Designing a minibinder against a Burkholderiales DUF3168 protein

A phenylalanine on one of the target's helices was the landmark of this site, with side chains from two binder helices and the loop between them gathered around it. The target was a DUF3168 domain-containing protein from Burkholderiales, and the binder a 74-residue miniprotein. Every structure and every effect on binding described here came from computation, with nothing measured in the lab.

Target sequence: MSIQNQLFTLLSGGATLAGARIYPLTAPDGVVRPYITYQRIFSNSENVLSGSTNLFNTRMQIDMYALIYFDAISLAAQVDSLMSSWIVQNVSLLSRDFYEDAVKLFRVSVDYSIWH

Starting binder: NRERELSLEEQLRLFEEGRKTNPPEAVKIAMRSQYKRLRLEDLKEVEEYFKKRGSEKEKFFLEIVKEEIARREQ

Folding the sequences together gives this model.
């Protein structure tokens, strides 16, 4: 199972404010808010911890979209909790918060470094 | 129409609006997560912001930001 599919399973089964509304890259038009998108930024097999073989490091961008800013950061907190308790080792990186004028949504964007 | 990154000042203002309509427990959880994502210099601005206000109901927010700063400086 790909790391992307494992992430989808974690997020969709986590009972967050987004429910099962977890999409690769972009969400369908008219999706109920809030929702989550995810995308792989890169993977590197040479970025390994000492002594490990066949270890991959994948940078995954997770975006939390919501109509109200507080809902977006609440959803981000739920995702953080899921990622923190996940058996797959990961660390959150510094994120950025946006307002998407085209769709009138807040977006909290968090990159994760994932070893798998 | 394009994405616009929210400044720290905008984030604080929007957070203030949200906490008026949310339970204190949910506010606490969201703040801890948000502060884990901020740069240290931004956290220090948040600390100064709440220090200057000095309100009892904001004492909790000051405690959370101080906790995160201490964690990073260890």
């Amino acid at each position: 199972m790909s790391i992307q599919n494992q992430l989808f399973t974690l997020l969709s089964g986590g009972a967050t404010l987004a429910g099962a509304r977890i999409y690769p890259l972009t969400a369908p038009d008219g999706v109920v808010r809030p929702y989550i998108t995810y995308q792989r930024i890169f993977s590197n097999s040479e970025n390994v911890l000492s002594g490990s073989t066949n270890l991959f490091n994948t940078r995954m961008q997770i975006d939390m979209y919501a109509l109200i800013y507080f809902d977006a950061i609440s959803l981000a907190a739920q995702v953080d909790s899921l990622m923190s308790s996940w058996i797959v080792q990961n660390v959150s990186l510094l994120s950025r918060d946006f307002y998407e004028d085209a769709v009138k949504l807040f977006r909290v964007s968090v990159d994760y470094s994932i070893w798998h | 129409n394009r994405e616009r990154e929210l400044s720290l000042e905008e984030q604080l203002r929007l957070f203030e609006e949200g906490r008026k309509t949310n339970p204190p427990e949910a506010v606490k959880i969201a703040m801890r997560s948000q502060y884990k994502r901020l740069r240290l210099e931004d956290l220090k601005e948040v600390e100064e912001y709440f220090k200057k206000r000095g309100s009892e109901k904001e004492k909790f927010f000051l405690e959370i930001v101080k906790e995160e700063i201490a964690r990073r400086e260890q």

That phenylalanine, Phe70, shared a largely hydrophobic surface with target Tyr69, Ile73 and Ala77, bordered by Asp80. The binder's first two helices covered this surface, while its short N-terminal strand and the adjoining loop formed backbone hydrogen bonds with target Tyr99 and Asp97. A script chose the mutations, and each candidate was built on and compared with the current lead, initially the starting binder.

Candidate 1. With p.Glu3Trp + p.Gln11Arg + p.Arg19Met + p.Leu38Asn, predicted affinity decreased sharply. Binder Glu3 had rested on target Phe98 and paired with Arg107, and binder Gln11 had lain against Tyr69 and Asp97. The other two positions only grazed the target. The variant could not be placed reliably, so its new contacts were unknown and no single mutation could be blamed.

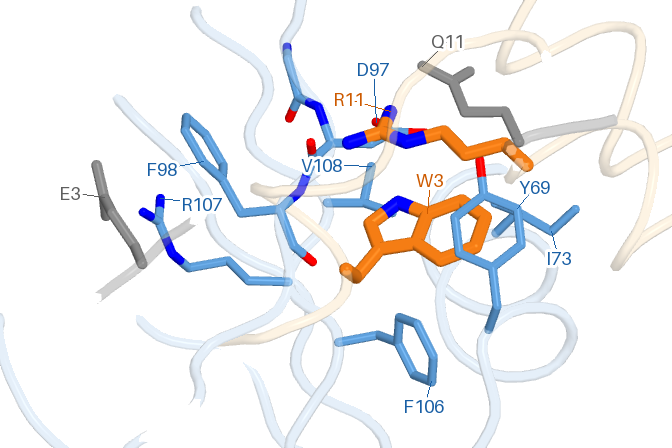
p.Glu3Trp + p.Gln11Arg laid onto the lead's pose, with old side chains in gray, new ones in orange and target residues, including Tyr69, Asp97, Phe98 and Arg107, in blue. In every panel, a dashed line is a polar contact in that particular model; a bond that most other predictions lack is treated as absent in the text.

Candidate 2. The combination p.Glu5Ala + p.Phe15Trp + p.Ala30Leu + p.Ser33Glu underperformed badly in silico. Binder Glu5 had formed a salt bridge with target Arg96, Phe15 and Ala30 had both met target Phe70 and Ile73, and Ser33 had sat on target Ala77. Larger side chains may have crowded this surface, but no trustworthy complex emerged to check that idea.

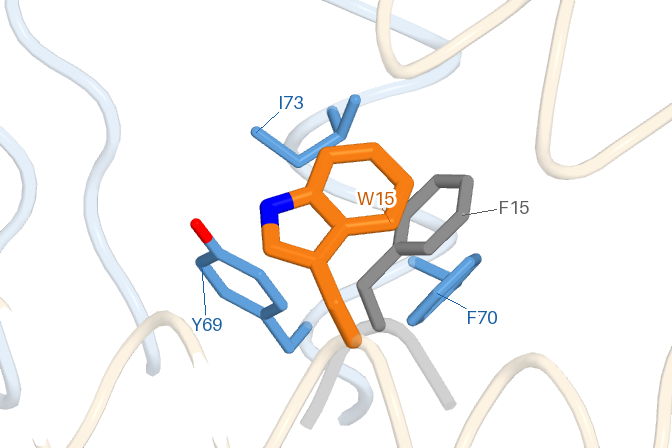
p.Phe15Trp beside target Tyr69, Phe70 and Ile73.

Candidate 3. Computed binding went down with p.Lys36Tyr. The lysine, on the binder's second helix, had made a salt bridge with target Asp80, whereas the tyrosine only brushed target Ser92. Losing the charge pair was the likely cost, and a new hydrogen bond from binder Gln11 to target Tyr69 did not make up for it.

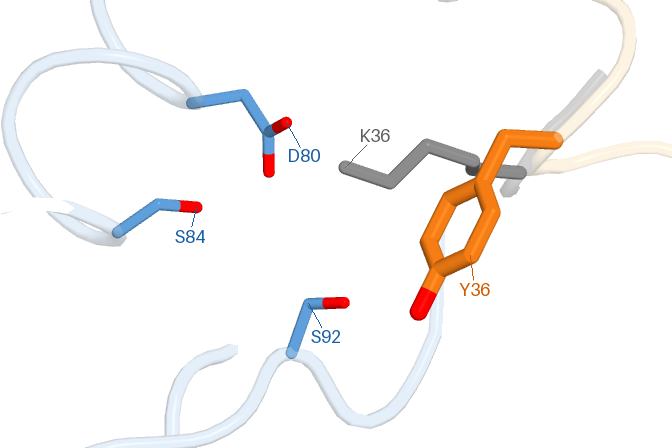
p.Lys36Tyr with target Asp80, Ser84 and Ser92.

Candidate 4. The mutation p.Arg19Ile left predicted affinity about the same and was not kept. Arg19, on the binder's first helix, had scarcely reached target Phe70, and isoleucine found no lasting contact, so there was probably little to lose. Elsewhere, target Ile73 exchanged its contact with binder Ala30 for one with Gln34.

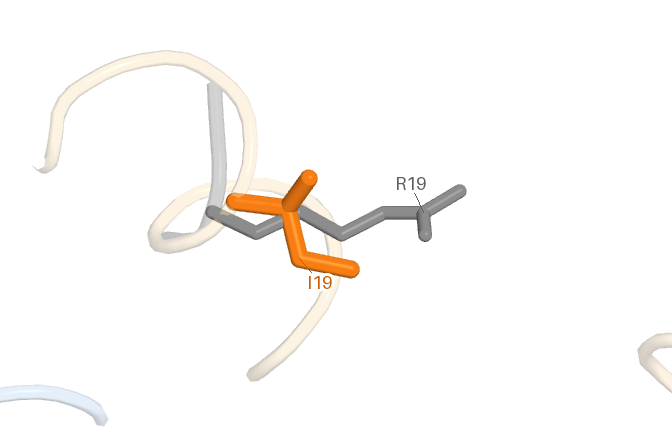
p.Arg19Ile, with no target residue near enough to draw.

Candidate 5. On its own, p.Glu5Ala underperformed the current lead in silico. Glutamate on the binder's strand had lain across target Arg96 and Phe98, pairing with the arginine's positive charge. Alanine kept only the Phe98 contact, suggesting that the glutamate's reach and charge mattered. Binder Gln11 again gained a hydrogen bond to target Tyr69 without offsetting the loss.

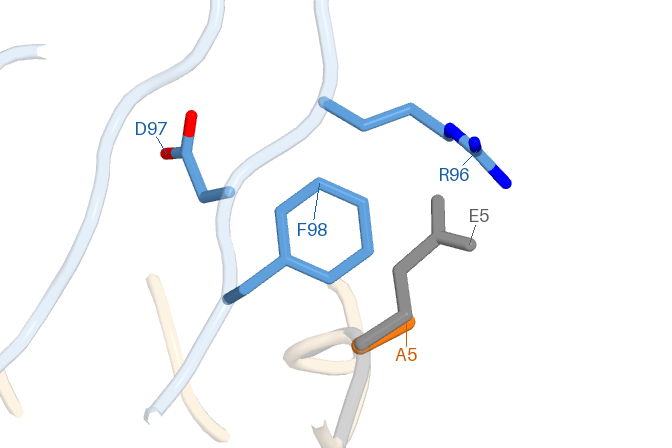
p.Glu5Ala alongside target Arg96, Asp97 and Phe98.

Candidate 6. With p.Gln34Lys, predicted affinity increased, and this candidate became the current lead. Glutamine on the binder's second helix had hydrogen-bonded to target Tyr69. Lysine preserved that bond and added a salt bridge to target Asp97. Its long, flexible side chain and positive tip appeared well suited to a spot offering both a hydroxyl and a carboxylate.

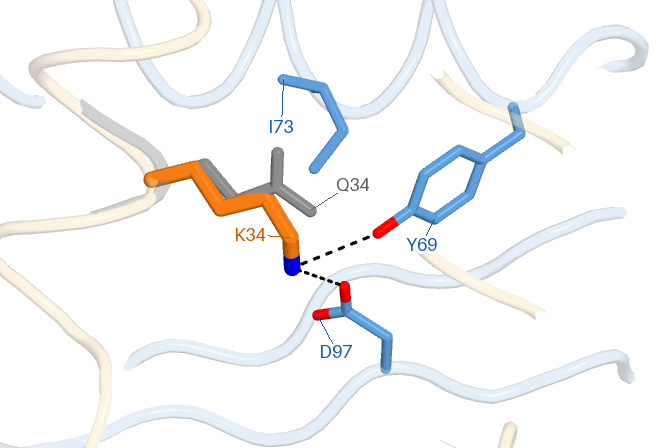
p.Gln34Lys with target Tyr69, Ile73 and Asp97.

Candidate 7. The set p.Glu5Asp + p.Leu6Met + p.Phe15Ala + p.Val27Ala sent computed binding steeply down. Binder Leu6 had nestled among target Tyr69, Asp97, Phe98 and Phe106, next to the salt bridge made by binder Glu5. Binder Phe15 and Val27 had both covered target Phe70. Trimming them plausibly removed useful hydrophobic surface, although the binding geometry was too uncertain to tell.

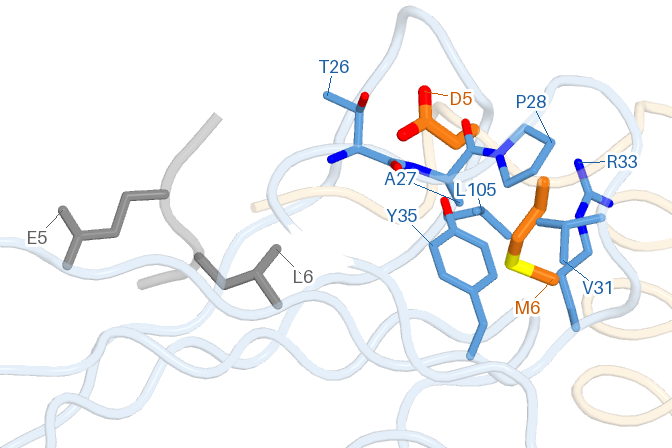
p.Glu5Asp + p.Leu6Met laid onto the lead's pose, with target residues including Thr26, Pro28, Arg33 and Tyr35.

Candidate 8. Predicted affinity decreased with p.Lys36Val. Short, uncharged valine could not replace the lysine's salt bridge to target Asp80 and held no steady contact of its own. The bridge between binder Glu5 and target Arg96 also disappeared. Taken with the earlier tyrosine, this pointed to a preference for positive charge at binder position 36.

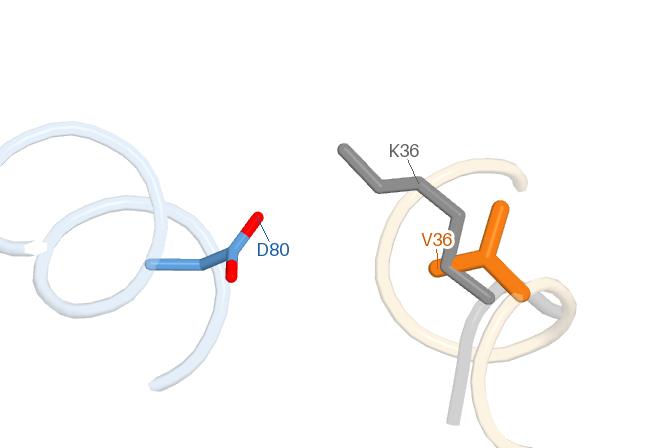
p.Lys36Val and target Asp80.

Candidate 9. The mutation p.Ala30Gly underperformed by a wide margin in silico. Alanine's methyl group, on the binder's second helix, had fitted against target Phe70 and Ile73, while glycine only skimmed Ile73 and Ala77. Removing the methyl probably left a gap in the hydrophobic packing, and glycine's flexibility may also have loosened the helix.

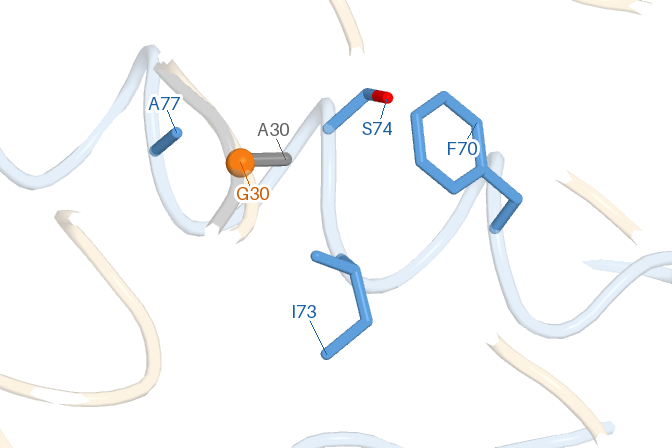
p.Ala30Gly with target Phe70, Ile73, Ser74 and Ala77.

Candidate 10. With p.Ile29Ala + p.Ser33Tyr + p.Arg37Ile + p.Arg39Ser, computed binding went up, and all four mutations joined Lys34 in the current lead. Binder Ser33 had met only target Ala77, but tyrosine spread across Ala76, Ala77 and Asp80. The other mutations gave up contacts: position 29 lost a faint touch on target Ala77, position 39 left Leu94, and position 37 went from hydrogen-bonding with Ser95 and leaning on Val110 to merely grazing Ser95. Target Ile73 now met binder Lys34 instead of Phe15. The broad aromatic ring was a plausible source of the gain, but it was not tested alone.

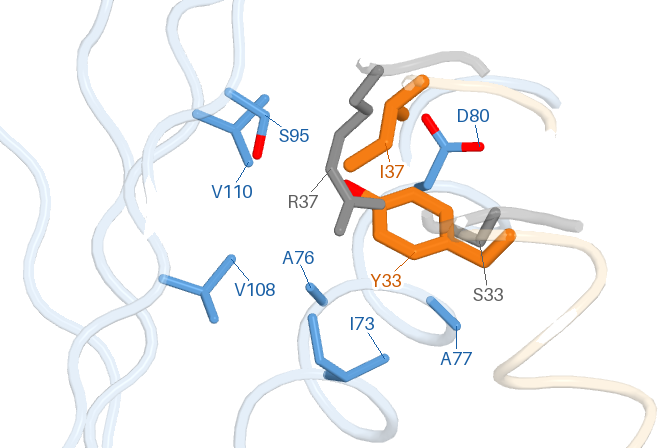
p.Ser33Tyr + p.Arg37Ile with target residues including Ala76, Ala77, Asp80, Ser95 and Val110.

Candidate 11. Introducing p.Arg2Gly + p.Glu5His + p.Ala30Lys + p.Ile37Phe brought a large decrease in predicted affinity. Binder Arg2 had shared a backbone hydrogen bond with target Asp101, and Ile37 had hardly engaged the target. No dependable model of the new complex was obtained. Possible causes included removing the acid that paired with target Arg96 and pushing a long, charged lysine against target Phe70.

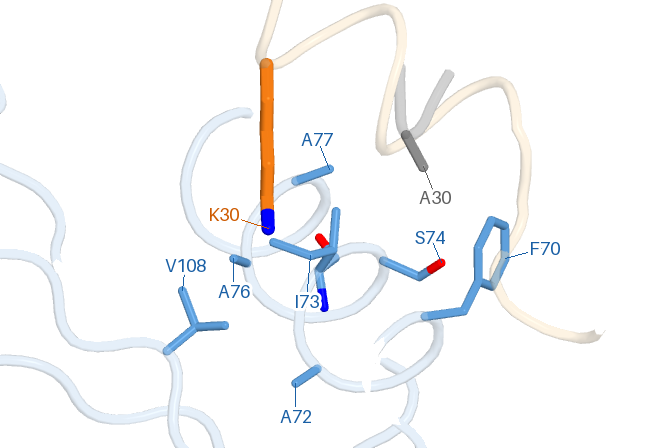
p.Ala30Lys laid onto the lead's pose, with target residues including Phe70, Ile73, Ser74 and Ala77.

Candidate 12. Carrying p.Arg2His + p.Gly18Leu + p.Arg19Val + p.Tyr33Asn, this design heavily underperformed in silico. Binder His2 kept the backbone bond to target Asp101 and added contact with Ala102, Leu18 settled against target Phe70, and Val19 lost touch with it. Binder Asn33 retained target Ala77 and Asp80 but gave up Ala76. Farther off, binder Phe15 regained target Ile73, but Leu6 and Gln11 lost target Tyr69 and Leu14 lost target Phe106. These scattered losses may have outweighed the gains.

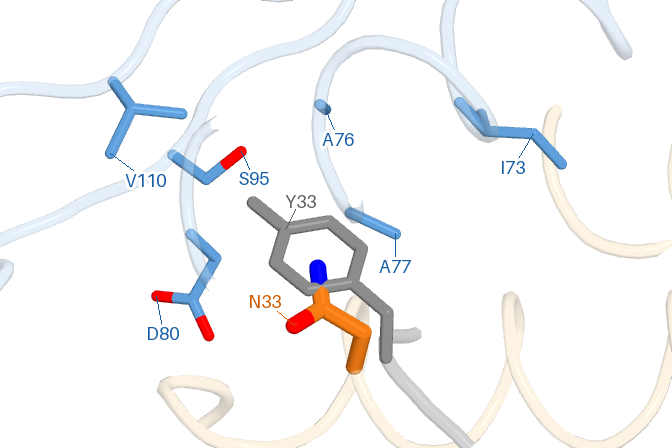
p.Tyr33Asn with target residues including Ala76, Ala77 and Asp80.

Candidate 13. After p.Arg2Asn + p.Arg4Gly + p.Arg19Ile + p.Asn22Lys, computed binding held roughly steady, and the lead stayed in place. Binder Lys22 kept its loop against target Phe70 and added a salt bridge to Asp71, while Ile19 also met Phe70. Gly4 preserved the backbone bond to target Tyr99, which needed no side chain. However, Asn2 lost the bond to target Asp101, and binder Glu3 left target Phe98, Arg107 and the like-charged Glu100. Gains and losses may have cancelled.

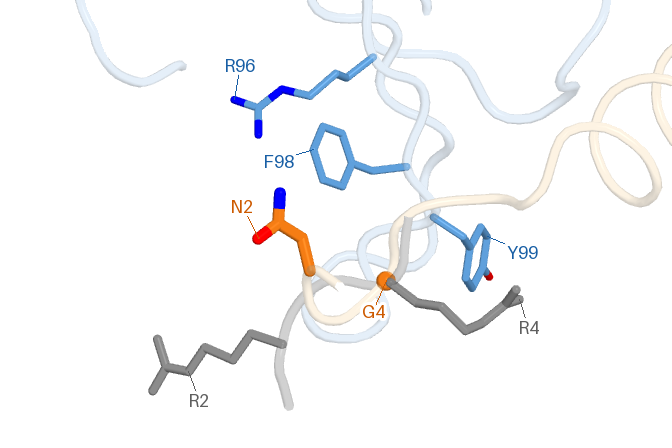
p.Arg2Asn + p.Arg4Gly with target Arg96, Phe98 and Tyr99.

Candidate 14. With p.Arg2Leu + p.Phe15Met + p.Gly18Gln + p.Val27Thr, predicted affinity decreased greatly. The binder shifted, and its Met15 lay against target Tyr69, whereas phenylalanine had met Phe70. Binder Gln18 contacted target Ile68 and Phe70, hydrogen-bonding to the latter's backbone, and Thr27 stayed on Phe70. Binder Leu2 lost the backbone bond to target Asp101, and Lys34 came away from target Ile73. The new contacts seemed to accompany a poorer overall fit, with no one mutation isolated as the cause.

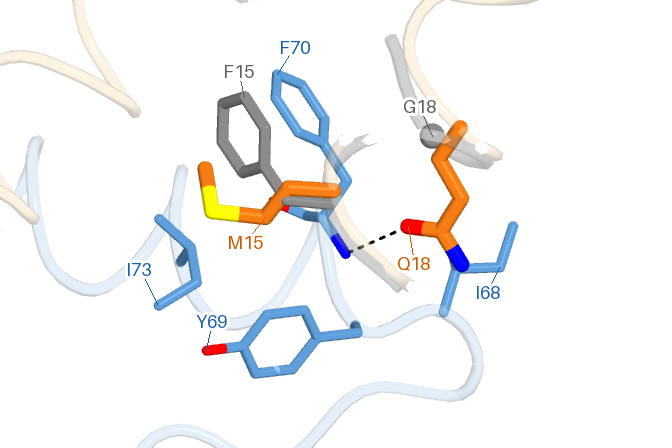
p.Phe15Met + p.Gly18Gln with target Ile68, Tyr69, Phe70 and Ile73.

Candidate 15. The mutation p.Arg4Asn roughly matched the current lead in silico and was set aside. Asparagine maintained the strand's backbone bond to target Tyr99, adding contact with Phe98 and a hydrogen bond to Glu100. Its binder neighbor Glu3 withdrew from target Phe98, Glu100 and Arg107, so the change looked like an even trade.

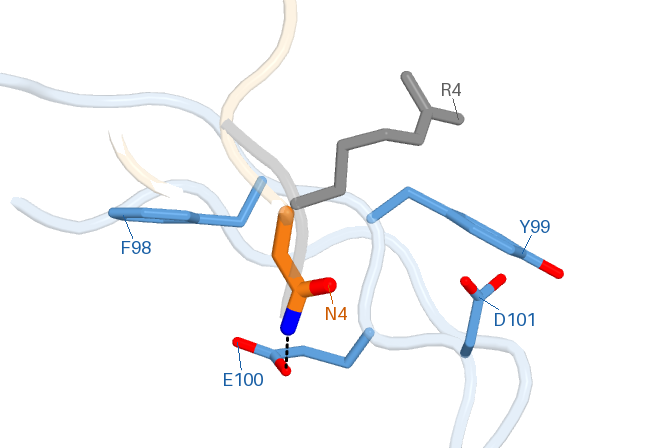
p.Arg4Asn alongside target Phe98, Tyr99, Glu100 and Asp101.

Candidate 16. Predicted affinity was essentially unchanged by p.Tyr33Trp, so tyrosine stayed. Tryptophan covered target Ala76, Ala77 and Asp80 as before and extended to Ile73, Ser95 and Val110. Binder Phe15 also picked up target Ile73, and Ile37 met target Leu94. There appeared to be room for the bigger ring, but the contacts did not explain why it brought no benefit.

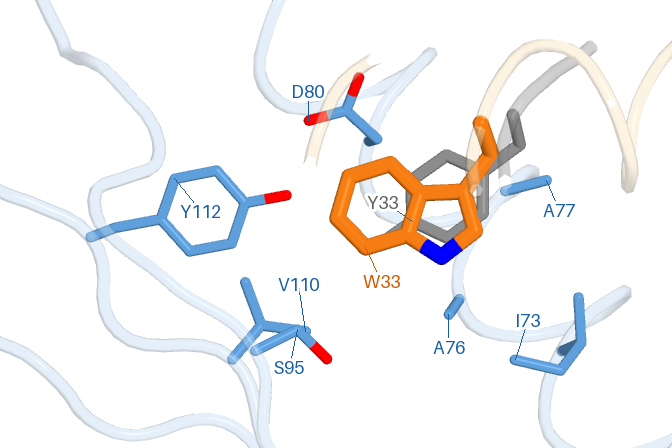
p.Tyr33Trp with target residues including Ile73, Ala76, Ala77, Asp80, Ser95 and Val110.

Candidate 17. Together, p.Arg2Tyr + p.Glu5Asp + p.Leu6Met + p.Gln11Lys drove computed binding far down. The original residues had engaged target Tyr69, Arg96, Asp97, Phe98, Asp101 and Phe106, and their replacements could not be positioned with confidence. Candidate 7 had shared the shorter acid at position 5 and the more flexible methionine at position 6, which made that pair suspect without proving either responsible.

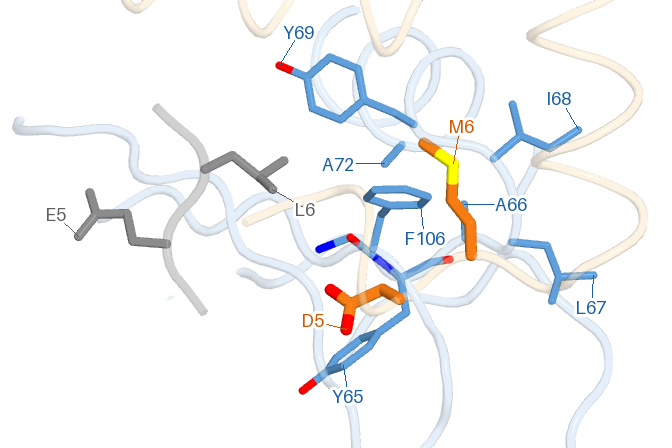
p.Glu5Asp + p.Leu6Met laid onto the lead's pose, with target residues including Ile68, Tyr69 and Phe106.

Candidate 18. The p.Ala30Val variant performed on a par with the current lead in silico and was not adopted. Valine kept alanine's contact with target Phe70 and reached Ile73 and Ser74. Binder Tyr33 gained target Ile73 and Lys36 hydrogen-bonded to target Ser84, but Lys34 lost its bond to target Tyr69. Given the glycine result, position 30 seemed to need a small nonpolar side chain, with a methyl being enough.

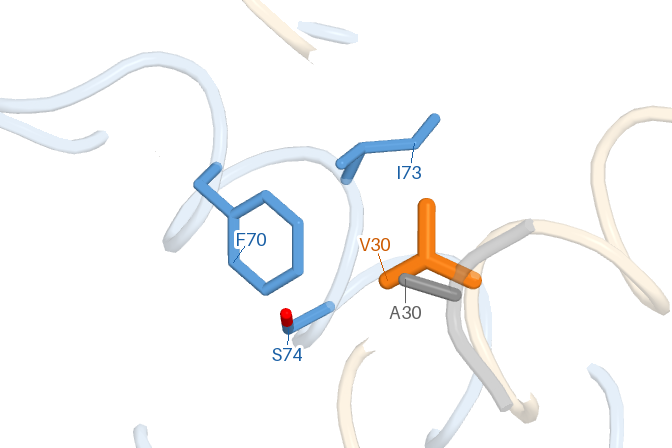
p.Ala30Val beside target Phe70, Ile73 and Ser74.

Candidate 19. With p.Arg19Met, computed binding stayed about level and the lead was retained. Methionine, like arginine, made only glancing contact with target Phe70. As with the earlier isoleucine, removing the charge had little effect, consistent with a position on the rim of the interface.

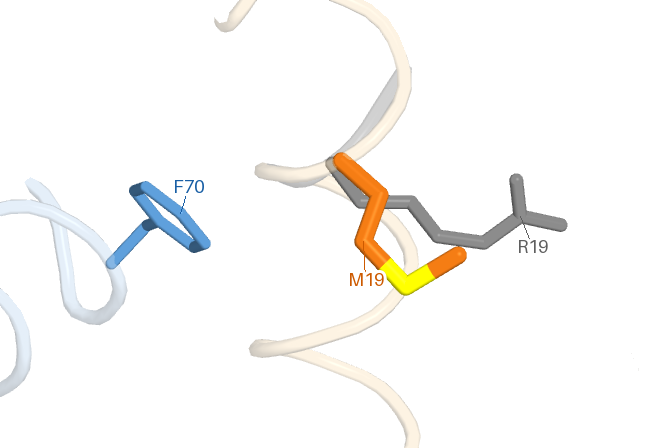
p.Arg19Met and target Phe70.

The best design overall was candidate 10, carrying p.Ile29Ala + p.Ser33Tyr + p.Gln34Lys + p.Arg37Ile + p.Arg39Ser. It far outperformed the starting binder in silico, and its interface was predicted with confidence.

Final binder: NRERELSLEEQLRLFEEGRKTNPPEAVKAAMRYKYKILSLEDLKEVEEYFKKRGSEKEKFFLEIVKEEIARREQ

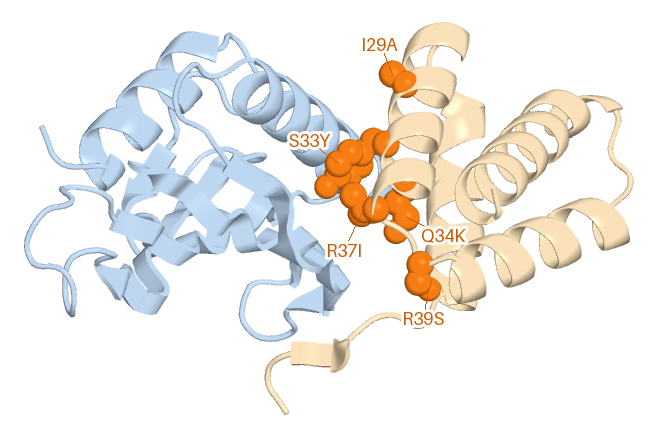
The whole final complex, with the target in pale blue, the binder in pale orange and side chains that differ from the start as orange spheres.

Against this target, the predictions favored a close hydrophobic fit flanked by complementary charges. Binder Phe15, Asn22, Val27 and Ala30 surrounded target Phe70, while binder Leu6 and Leu14 covered target Tyr69 and Phe106, with Gln11 alongside. Of these, only position 30 was tested alone, and it did best with alanine or valine. At binder position 33, tyrosine and tryptophan served about equally over target Ala76, Ala77 and Asp80.

The favored charges were glutamate at binder position 5 for target Arg96, lysine at 34 for target Asp97 and the nearby Tyr69, and lysine at 36 for target Asp80. Backbone hydrogen bonds from binder positions 2, 4 and 6 ran along target Asp101, Tyr99 and Asp97. The side chains at binder positions 4 and 19 tolerated change.

The predictions argued against glycine at position 30 and against removing the charges at 5 or 36. They also disfavored every combination that altered binder Leu6, Gln11 or Phe15, although the individual costs remained unresolved. Added contact alone did not reliably raise predicted affinity, and the clearest single gain came from a side chain that kept an existing hydrogen bond while adding a salt bridge.